The starting design is an antibody Fv set against the co-chaperonin GroES, with its heavy chain (HC) and light chain (LC) sharing a surface of strands and loops.

Target sequence: MSFKPLHDRIAIKPIENEEKTKGGIIIPDTAKEKPMQGEIVAVGNGVLNKNGEIYPLELKVGDKVLYGKWAGTEIEIKGEKLIVMKESDVFGIIN

Starting design: VH: EVQLVESGGGLVQPGGSLRLSCAASGFTINNYVIHWVRQAPGKGLEWVARIFLKFSFTRYADSVKGRFTISADTSKNTAYLQMNSLRAEDTAVYYCSRFNIDNFTSFDVWGQGTLVTVSS VL: DIQMTQSPSSLSASVGDRVTITCRASQDIKEGLAWYQQKPGKAPKLLIYSADTLQSGVPSRFSGSRSGTDFTLTISSLQPEDFATYYCQQLKSAPWTFGQGTKVEIK

Computed backbone of the complex, before any changes:
């Protein structure tokens, strides 16, 4: 990947939605806004703590994640569409 | 039938500690995001912390980082907020709430709240 | 952080009146907004999510709409039980900030 997010940012490649997640979380058919799924393709180095030490992100490249439809900013890198968001905007990891 | 019930609030001196509990019934907290939100007397709502227990994903508001710790015990279906180094500005009613998995855009289940008063 | 500005901060109205409360986001949040009702001594109650979708069990006199970064909660015919403080909340980007609230008093 030729893109490196800064600080607490991650880059996500969107995955087409399924009616059920493989992690066993069932998304009701009545939900107006379904969570988006994606795979993390790049992560920032983290944020500085009070001591000047880099505190790395909990999420890693290869993690499949749930995130909100409204989260993040779409970018395009060499024809590939990615979404950049803060780690805190992720709801959780799907296995 | 889906409920959250907070407990553990009370009067504490500045610098003191207190642990709040958020007991869930009607659902398993392991599969949900649990939040703490507080409301100072006569003021608006302020998000404090969250945990997605299944993955041990925690986040804190800047105002409480380093002082508050959110955790949970799945065997008791209960989340906790450990509050250390308490300050007068931490005085508030503390609510626990569940992020609505059905719409992923709101907090749909709230407890009734527990009052924490930090006073000399 | 995304700031949510509500207006008015308070209002008084009669039973049967149409009431409108506005919330403005400091940047684009798409439809990532919820409305809550809070009565004195009680926890907030979800009314509307995704800007315009009515939560199950909420009376149809409540509705929400969006125009750009301006969001509106409307009560079409105010009832005595609608005396409360109303809050908006953005769910676009953490921290998920709330507006400062609008107190609705019934004459």
């Amino acid at each position: 990947m030729s893109f490196k997010p800064l600080h607490d940012r991650i880059a996500i490649k969107p995955i087409e939605n399924e009616e059920k997640t493989k992690g066993g979380i069932i998304i009701p058919d009545t939900a107006k806004e379904k969570p988006m799924q994606g795979e993390i393709v790049a992560v920032g180095n983290g944020v500085l703590n009070k001591n000047g030490e880099i505190y790395p992100l909990e999420l890693k490249v290869g993690d499949k994640v749930l995130y909100g439809k409204w989260a993040g900013t779409e970018i395009e890198i060499k024809g590939e569409k990615l979404i950049v968001m803060k780690e805190s905007d992720v709801f959780g990891i799907i296995n | 039938e889906v409920q959250l019930v907070e407990s553990g609030g009370g009067l504490v001196q500045p610098g003191g500690s207190l642990r709040l509990s958020c007991a869930a019934s009607g659902f398993t907290i392991n599969n949900y995001v649990i939040h703490w939100v507080r409301q100072a007397p006569g003021k608006g709502l302020e998000w404090v912390a969250r945990i997605f227990l299944k993955f041990s994903f925690t986040r804190y508001a800047d105002s409480v980082k380093g002082r508050f710790t959110i955790s949970a015990d799945t065997s008791k279906n209960t989340a906790y907020l450990q509050m250390n180094s308490l300050r007068a500005e931490d005085t508030a009613v503390y609510y626990c709430s569940r992020f609505n998995i059905d719409n992923f855009t709101s907090f749909d289940v709230w407890g009734q709240g527990t009052l924490v008063t930090v006073s000399s | 952080d995304i700031q949510m500005t509500q207006s008015p901060s308070s209002l008084s109205a009669s039973v049967g009146d149409r009431v409108t409360i506005t919330c403005r986001a400091s940047q684009d949040i798409k439809e990532g907004l919820a409305w809550y009702q809070q009565k004195p001594g009680k926890a907030p109650k979800l009314l509307i999510y995704s800007a315009d979708t009515l939560q199950s069990g909420v009376p149809s006199r409540f509705s929400g709409s969006r125009s750009g970064t301006d969001f509106t909660l409307t009560i079409s015919s105010l009832q005595p039980e609608d005396f409360a403080t109303y809050y908006c909340q953005q769910l676009k980007s953490a921290p998920w900030t709330f507006g400062q609230g609008t107190k609705v008093e019934i004459k």

Every structure and outcome described here comes from a computational prediction and has not been measured. Numbering runs sequentially along each chain, and residues without an HC or LC label belong to the target.

Two aromatic side chains on the target organize the interface. Phe91, on a strand, is met by HC Phe52, HC Phe99, HC Phe104 and LC Trp96. Trp70, in a loop, rests against LC Lys30, LC Glu31 and LC Lys92. HC Phe55 and HC Phe57 cover Ile93, while CDR-L3 hydrogen-bonds to Lys86 and Asp89. Each variant is compared with the incumbent, the best design up to that point.

The first variant, HC F55Y/F57M, comes out ahead in the prediction and becomes the incumbent. In CDR-H2, HC Tyr55 extends its predecessor's contact with Ile93 to Leu66, Gly92 and Ile94. HC Met57 leaves Glu58, Leu59 and Ile93 for Phe91. A ring lying across this nonpolar patch may pair well with a flexible neighbor, though the two swaps cannot be credited separately.

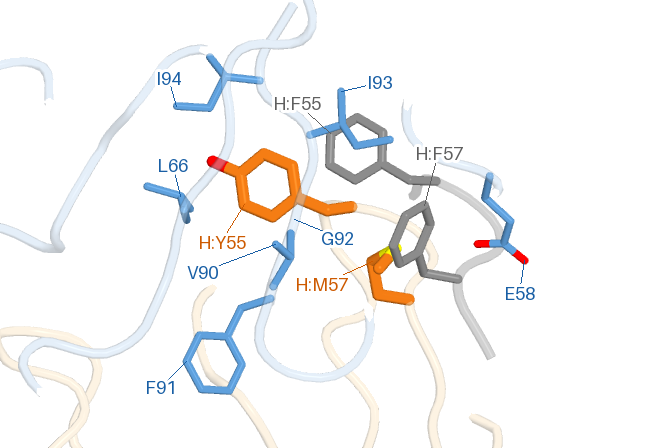
HC F55Y/F57M near Leu66, Phe91 and Ile93, with old side chains in gray, new ones in orange and target residues in blue. Throughout, dashed lines are the polar contacts of just the one model drawn; the description keeps to bonds found in a majority of the models.

With HC F107L and LC E31D/A94S, the modelled interaction gets stronger, and all three swaps are kept. LC Ser94 retains the backbone hydrogen bonds to Lys86 and Asp89 and lies against Ser88, a polar setting suited to a small hydroxyl side chain. LC Asp31 stays on Trp70, and HC position 107 remains out of steady contact. So little changes that the source of the gain is unclear.

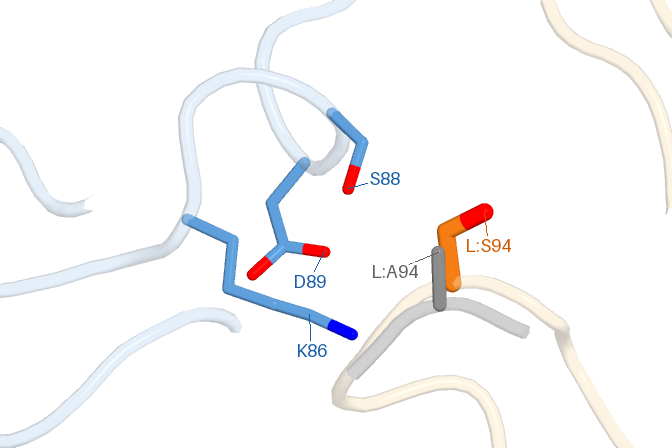
LC A94S beside Lys86, Ser88 and Asp89.

HC F52Y/Y55R with LC K92E falls far behind in the prediction. HC Tyr52 adds Leu66 and Gly92 to its Phe91 contact, but HC Arg55 reaches only Ile93, and LC Glu92 merely grazes Trp70. Charge on a nonpolar patch and the loss of lysine's long chain against the indole are both plausible costs.

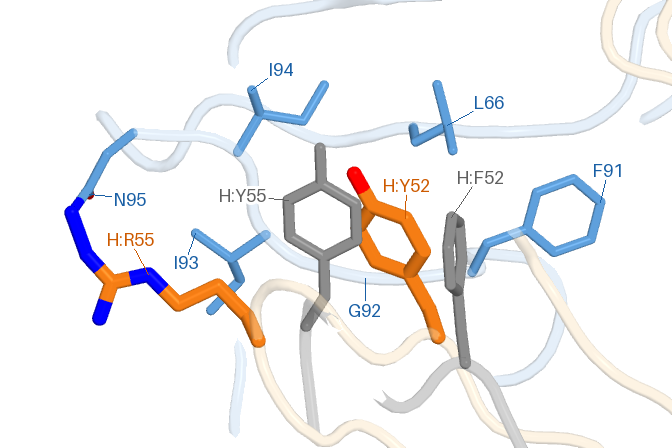
HC F52Y/Y55R with Leu66, Phe91, Gly92 and Ile93.

Combining HC F104Y with LC D31I makes the modelled interaction much weaker. In the incumbent, HC Phe104 of CDR-H3 lies against Gly68 and LC Asp31 against Trp70. The variant cannot be placed reliably on the target, so there are no new contacts to explain the loss.

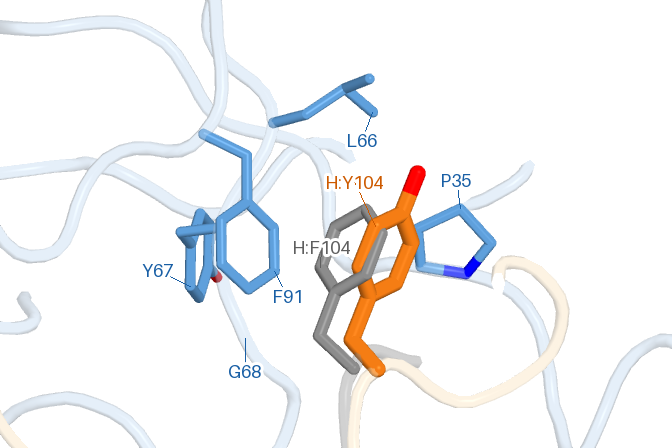
HC F104Y near Pro35, Gly68 and Phe91.

LC S94N/P95V also ends up far behind in the prediction. LC Asn94 keeps the backbone bond to Asp89 but loses the one to Lys86, and LC Val95 gives up proline's faint contact with that lysine. The bonds from LC Ser93 to Lys86 and from HC Arg50 to the Val90 backbone disappear too. Proline restricts the backbone, so its removal may loosen CDR-L3.

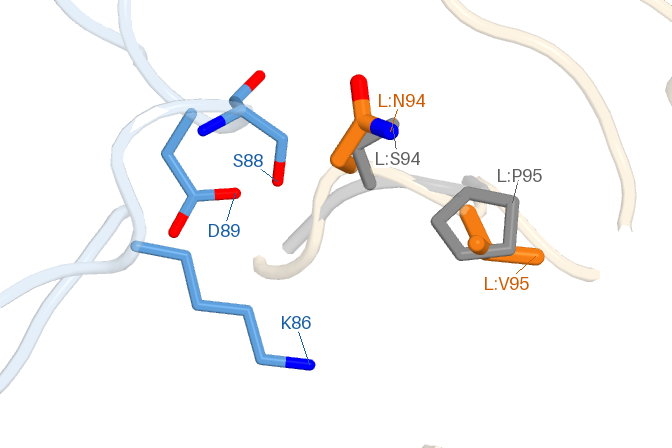
LC S94N/P95V beside Lys86, Ser88 and Asp89.

For HC F52R/T105W with LC D31R, the modelled interaction weakens. HC Trp105 reaches Pro35, Gly68, Lys69 and Phe91, where threonine had no steady partner, and the arginines retain the contacts with Phe91 and Trp70. However, HC Phe104 loses Gly68 and HC Tyr55 loses Ile94. The large indole may displace existing packing as it adds its own.

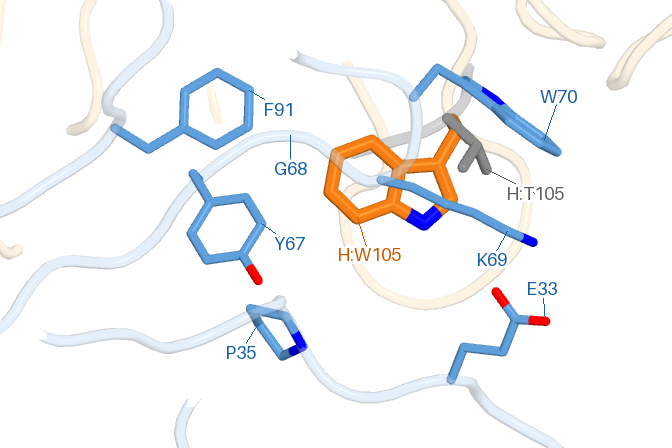
HC T105W among Pro35, Gly68, Lys69 and Phe91.

LC G32W/S50V/K92R comes out far behind in the prediction. All three positions border Trp70 in the incumbent, LC Gly32 and LC Ser50 only lightly. The variant has no dependable binding pose. Crowding is a reasonable guess, since tryptophan takes the place of a residue with no side chain.

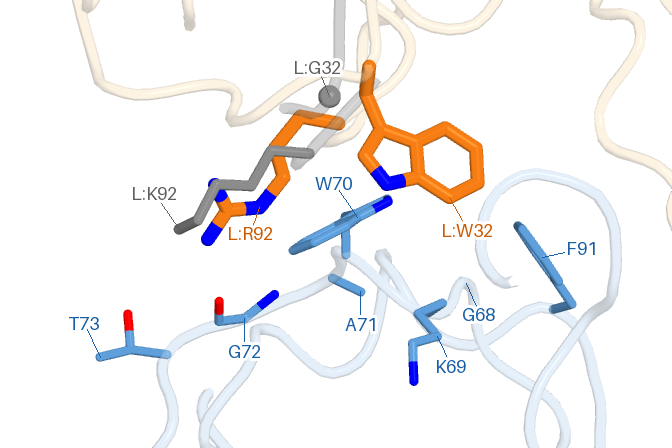
LC G32W/K92R around Trp70, Ala71 and Gly72.

HC D102N/N103T with LC D52S strengthens the modelled interaction and is carried forward. Both HC positions previously only brushed the loop around Glu33. Now HC Asn102 forms a backbone-to-backbone hydrogen bond with Lys34, HC Thr103 rests on Glu33, and HC Val33 joins the cluster at Phe91. Removing a negative charge near Glu33 may help CDR-H3 approach. LC position 52 has no steady contact in either form.

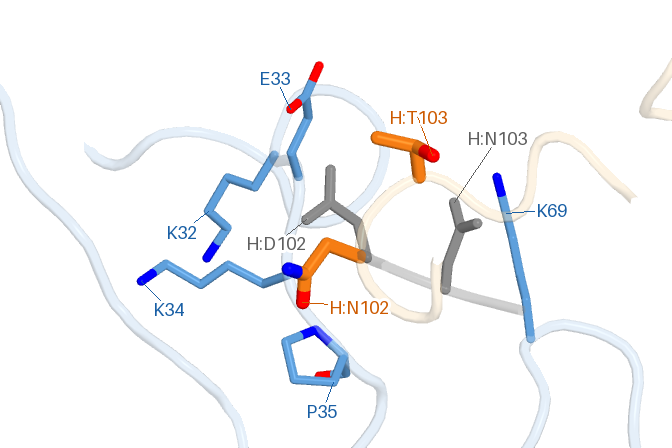
HC D102N/N103T alongside Glu33, Lys34 and Pro35.

The prediction puts HC T58A/N102L about level with the incumbent, which stays. HC Leu102 trades the Lys34 bond for nonpolar contact with Pro35, and HC position 58 remains off the interface. Elsewhere, LC Lys92 gains a bond to the Gly72 backbone while HC Arg59 loses one to the Ser88 backbone. These exchanges appear to balance.

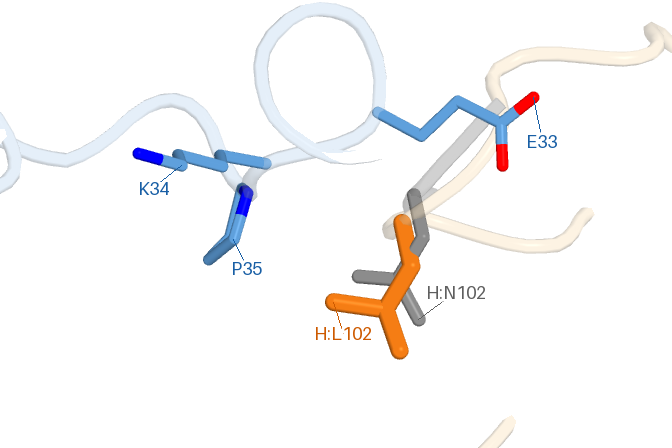
HC N102L next to Glu33, Lys34 and Pro35.

HC I101Y/N102G/F104P leaves the modelled interaction far weaker. HC Tyr101 adds Pro35 to its Phe91 contact, but HC Gly102 loses the Lys34 bond, and HC Pro104 abandons the phenylalanine's contacts with Met36, Gly68 and Lys69. Proline cannot reach as far as a phenyl ring, and together with glycine it may reshape CDR-H3.

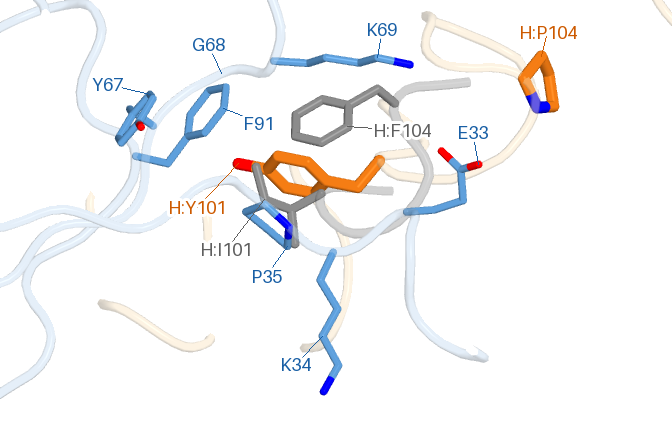
HC I101Y/F104P near Pro35, Gly68, Lys69 and Phe91.

HC V33L/R50I/Y55W trails by a wide margin in the prediction. HC Leu33 still meets Phe91, and HC Trp55 keeps Leu66 and Gly92 while exchanging Ile94 for a bond to the Ile93 backbone. HC Ile50, however, loses both of arginine's roles: packing on Phe91 and bonding to the Ser88 backbone. HC Met57 also slips off Gly92 and Ile93. The loss of a long side chain with a polar tip is one likely cost.

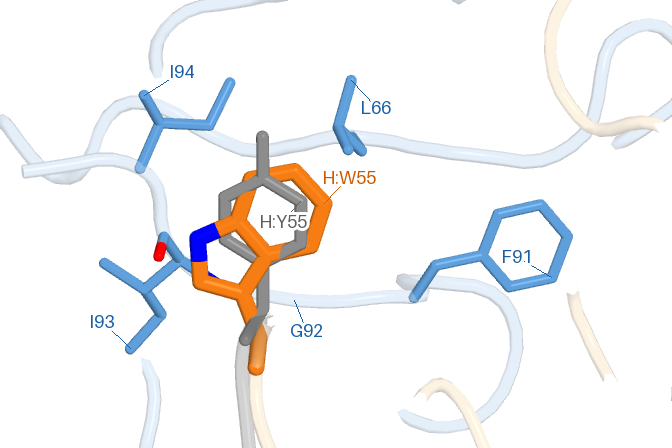
HC Y55W with Leu66, Gly92, Ile93 and Ile94.

Swapping in HC M57F with LC S50N/L91R greatly weakens the modelled interaction. HC Phe57 adds Leu59 and Val90 to methionine's contacts, and LC Asn50 gains a hydrogen bond to Trp70. Against that, HC Arg59 loses its Ser88 bond. LC Arg91, like the leucine before it, scarcely reaches Trp70 and may bring a charge with no partner. The contacts alone do not explain so large a drop.

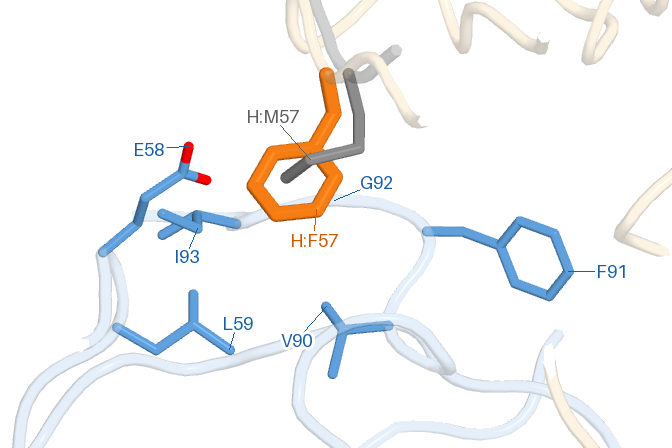
HC M57F against Leu59, Val90, Phe91 and Ile93.

HC I101M/N102F with LC K92R makes little difference to the prediction and is not kept. Both new HC residues meet Pro35, at the expense of the Lys34 bond. LC Arg92 stays on Trp70 and bonds to its backbone, to that of Gly72 and to Thr73, while LC Lys30 loses its bond to the Trp70 backbone. One basic side chain may simply be taking over from another.

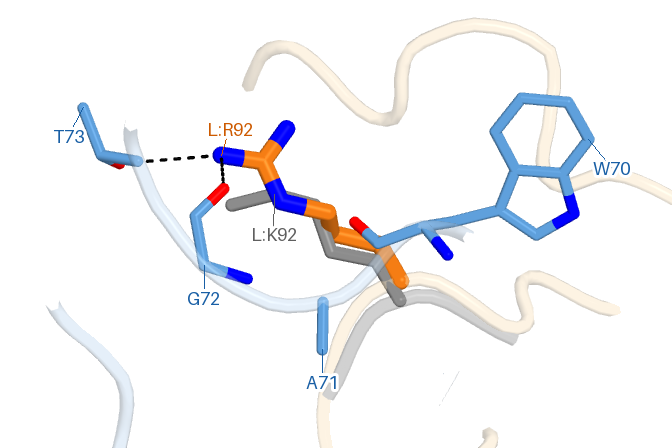
LC K92R beside Trp70, Gly72 and Thr73.

HC M57F/N102E/L107F comes out behind in the prediction. HC Phe57 again adds Val90, and again HC Arg59 loses its Ser88 bond, although that bond also vanished without a net penalty in HC T58A/N102L. HC Val33 leaves Phe91, and HC Phe107 makes no steady contact. HC Glu102 loses the Lys34 bond and restores a negative charge near Glu33, which may be unfavorable.

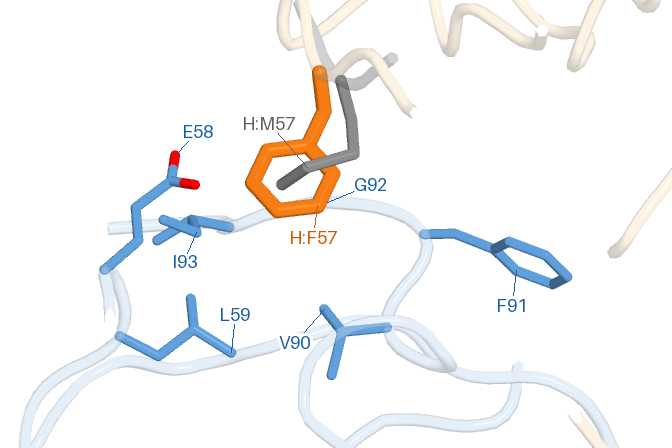
HC M57F near Val90, Phe91, Gly92 and Ile93.

Under LC K92R/S93Y/S94Y, the modelled interaction becomes much weaker. LC Arg92 again bonds to the Trp70 and Gly72 backbones, but both tyrosines lose the hydrogen bonds that the serines made to Lys86. Since the arginine also appeared in a level variant, suspicion falls on the two rings, which are probably too bulky for this polar site.

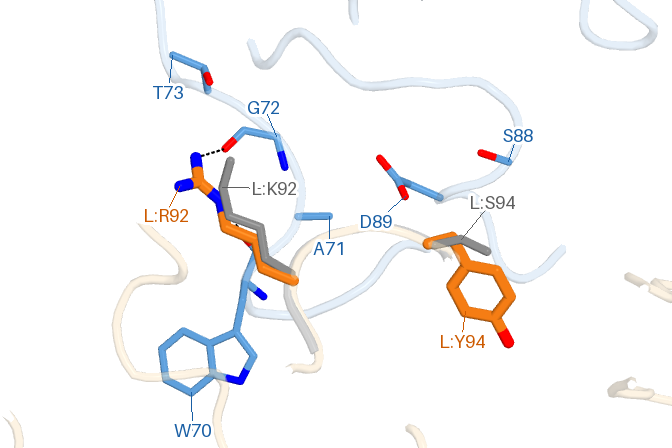
LC K92R/S94Y with Trp70, Gly72, Ser88 and Asp89.

HC Y55W/I101F with LC G32P lands far behind in the prediction. The residues replaced had touched the Leu66 patch, Phe91 and, faintly, Trp70, respectively. No convincing pose emerges, so added bulk in the HC cannot be separated from a stiffer CDR-L1 as the cause.

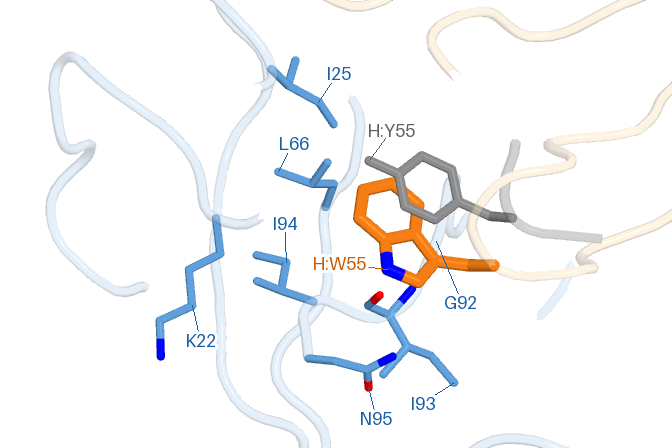
HC Y55W near Leu66, Gly92, Ile93 and Ile94.

With HC F104L and LC G32S/K92P, the modelled interaction weakens sharply. These swaps remove the ring that lay on Met36, Gly68 and Lys69, the lysine on Trp70 and the glycine beside it. The variant's placement is too uncertain to read, though disturbing both sides of the Trp70 loop could account for the loss.

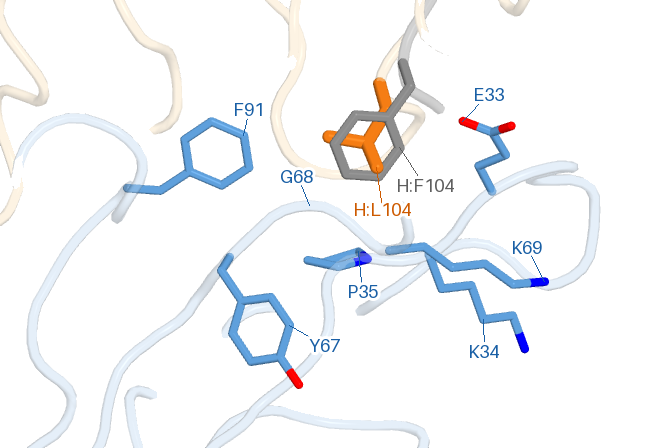
HC F104L near Pro35, Gly68, Lys69 and Phe91.

HC L53S/S106G moves ahead in the prediction and becomes the incumbent. Neither position has a steady target contact before or after. HC Phe104 gains Phe91, while HC Phe99 leaves it, HC Tyr55 loses Ile94 and HC Asn102 loses its Lys34 bond. The benefit is presumably indirect, perhaps through how the loops settle, and the contacts do not establish it.

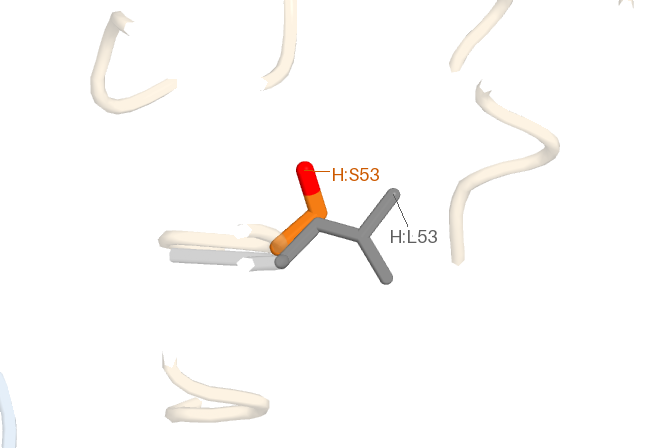
HC L53S, with no target residue close enough to be drawn.

That variant is the best overall, carrying HC L53S/F55Y/F57M/D102N/N103T/S106G/F107L and LC E31D/D52S/A94S. It comes out far ahead of the starting design in the prediction, though confidence in its modelled interface is only moderate.

Final design: VH: EVQLVESGGGLVQPGGSLRLSCAASGFTINNYVIHWVRQAPGKGLEWVARIFSKYSMTRYADSVKGRFTISADTSKNTAYLQMNSLRAEDTAVYYCSRFNINTFTGLDVWGQGTLVTVSS VL: DIQMTQSPSSLSASVGDRVTITCRASQDIKDGLAWYQQKPGKAPKLLIYSASTLQSGVPSRFSGSRSGTDFTLTISSLQPEDFATYYCQQLKSSPWTFGQGTKVEIK

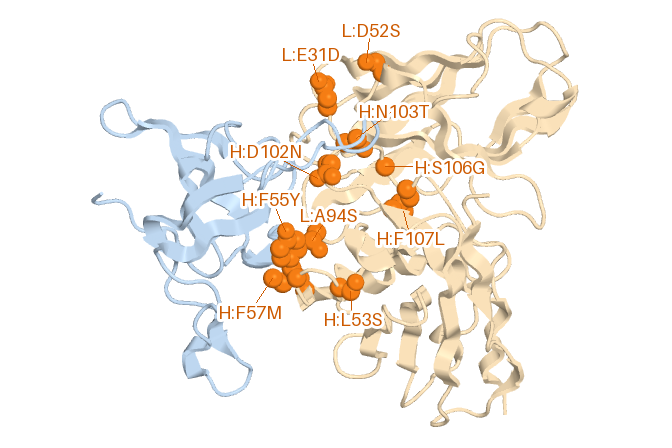
The final complex, with the target in pale blue, the binder in pale orange and side chains that differ from the start as orange spheres.

For this target, the predictions favor a largely nonpolar enclosure around Phe91, built from HC Val33, HC Phe52, HC Met57, HC Ile101, HC Phe104 and LC Trp96. Beside it, HC Tyr55 covers Leu66 and Gly92, and HC Arg50 and HC Arg59 reach the backbone around Ser88 and Val90. Trp70 suits long basic side chains at LC positions 30 and 92, with LC Asp31 alongside. Lys86 and Asp89 suit small serines at LC positions 93 and 94. HC position 102 appears tolerant of uncharged residues, whether asparagine, leucine or phenylalanine.

The predictions discourage replacing HC Arg50, HC Phe52, HC Tyr55, HC Phe104 or LC Gly32, putting an acid at HC position 102, and adding bulk at LC positions 93 and 94. Each warning rests on swaps made in combination, so none is isolated. Throughout, extra contacts alone are a poor guide, and the favored designs make modest changes that preserve the packing on Phe91 and Trp70 and the hydrogen bonds to Lys86.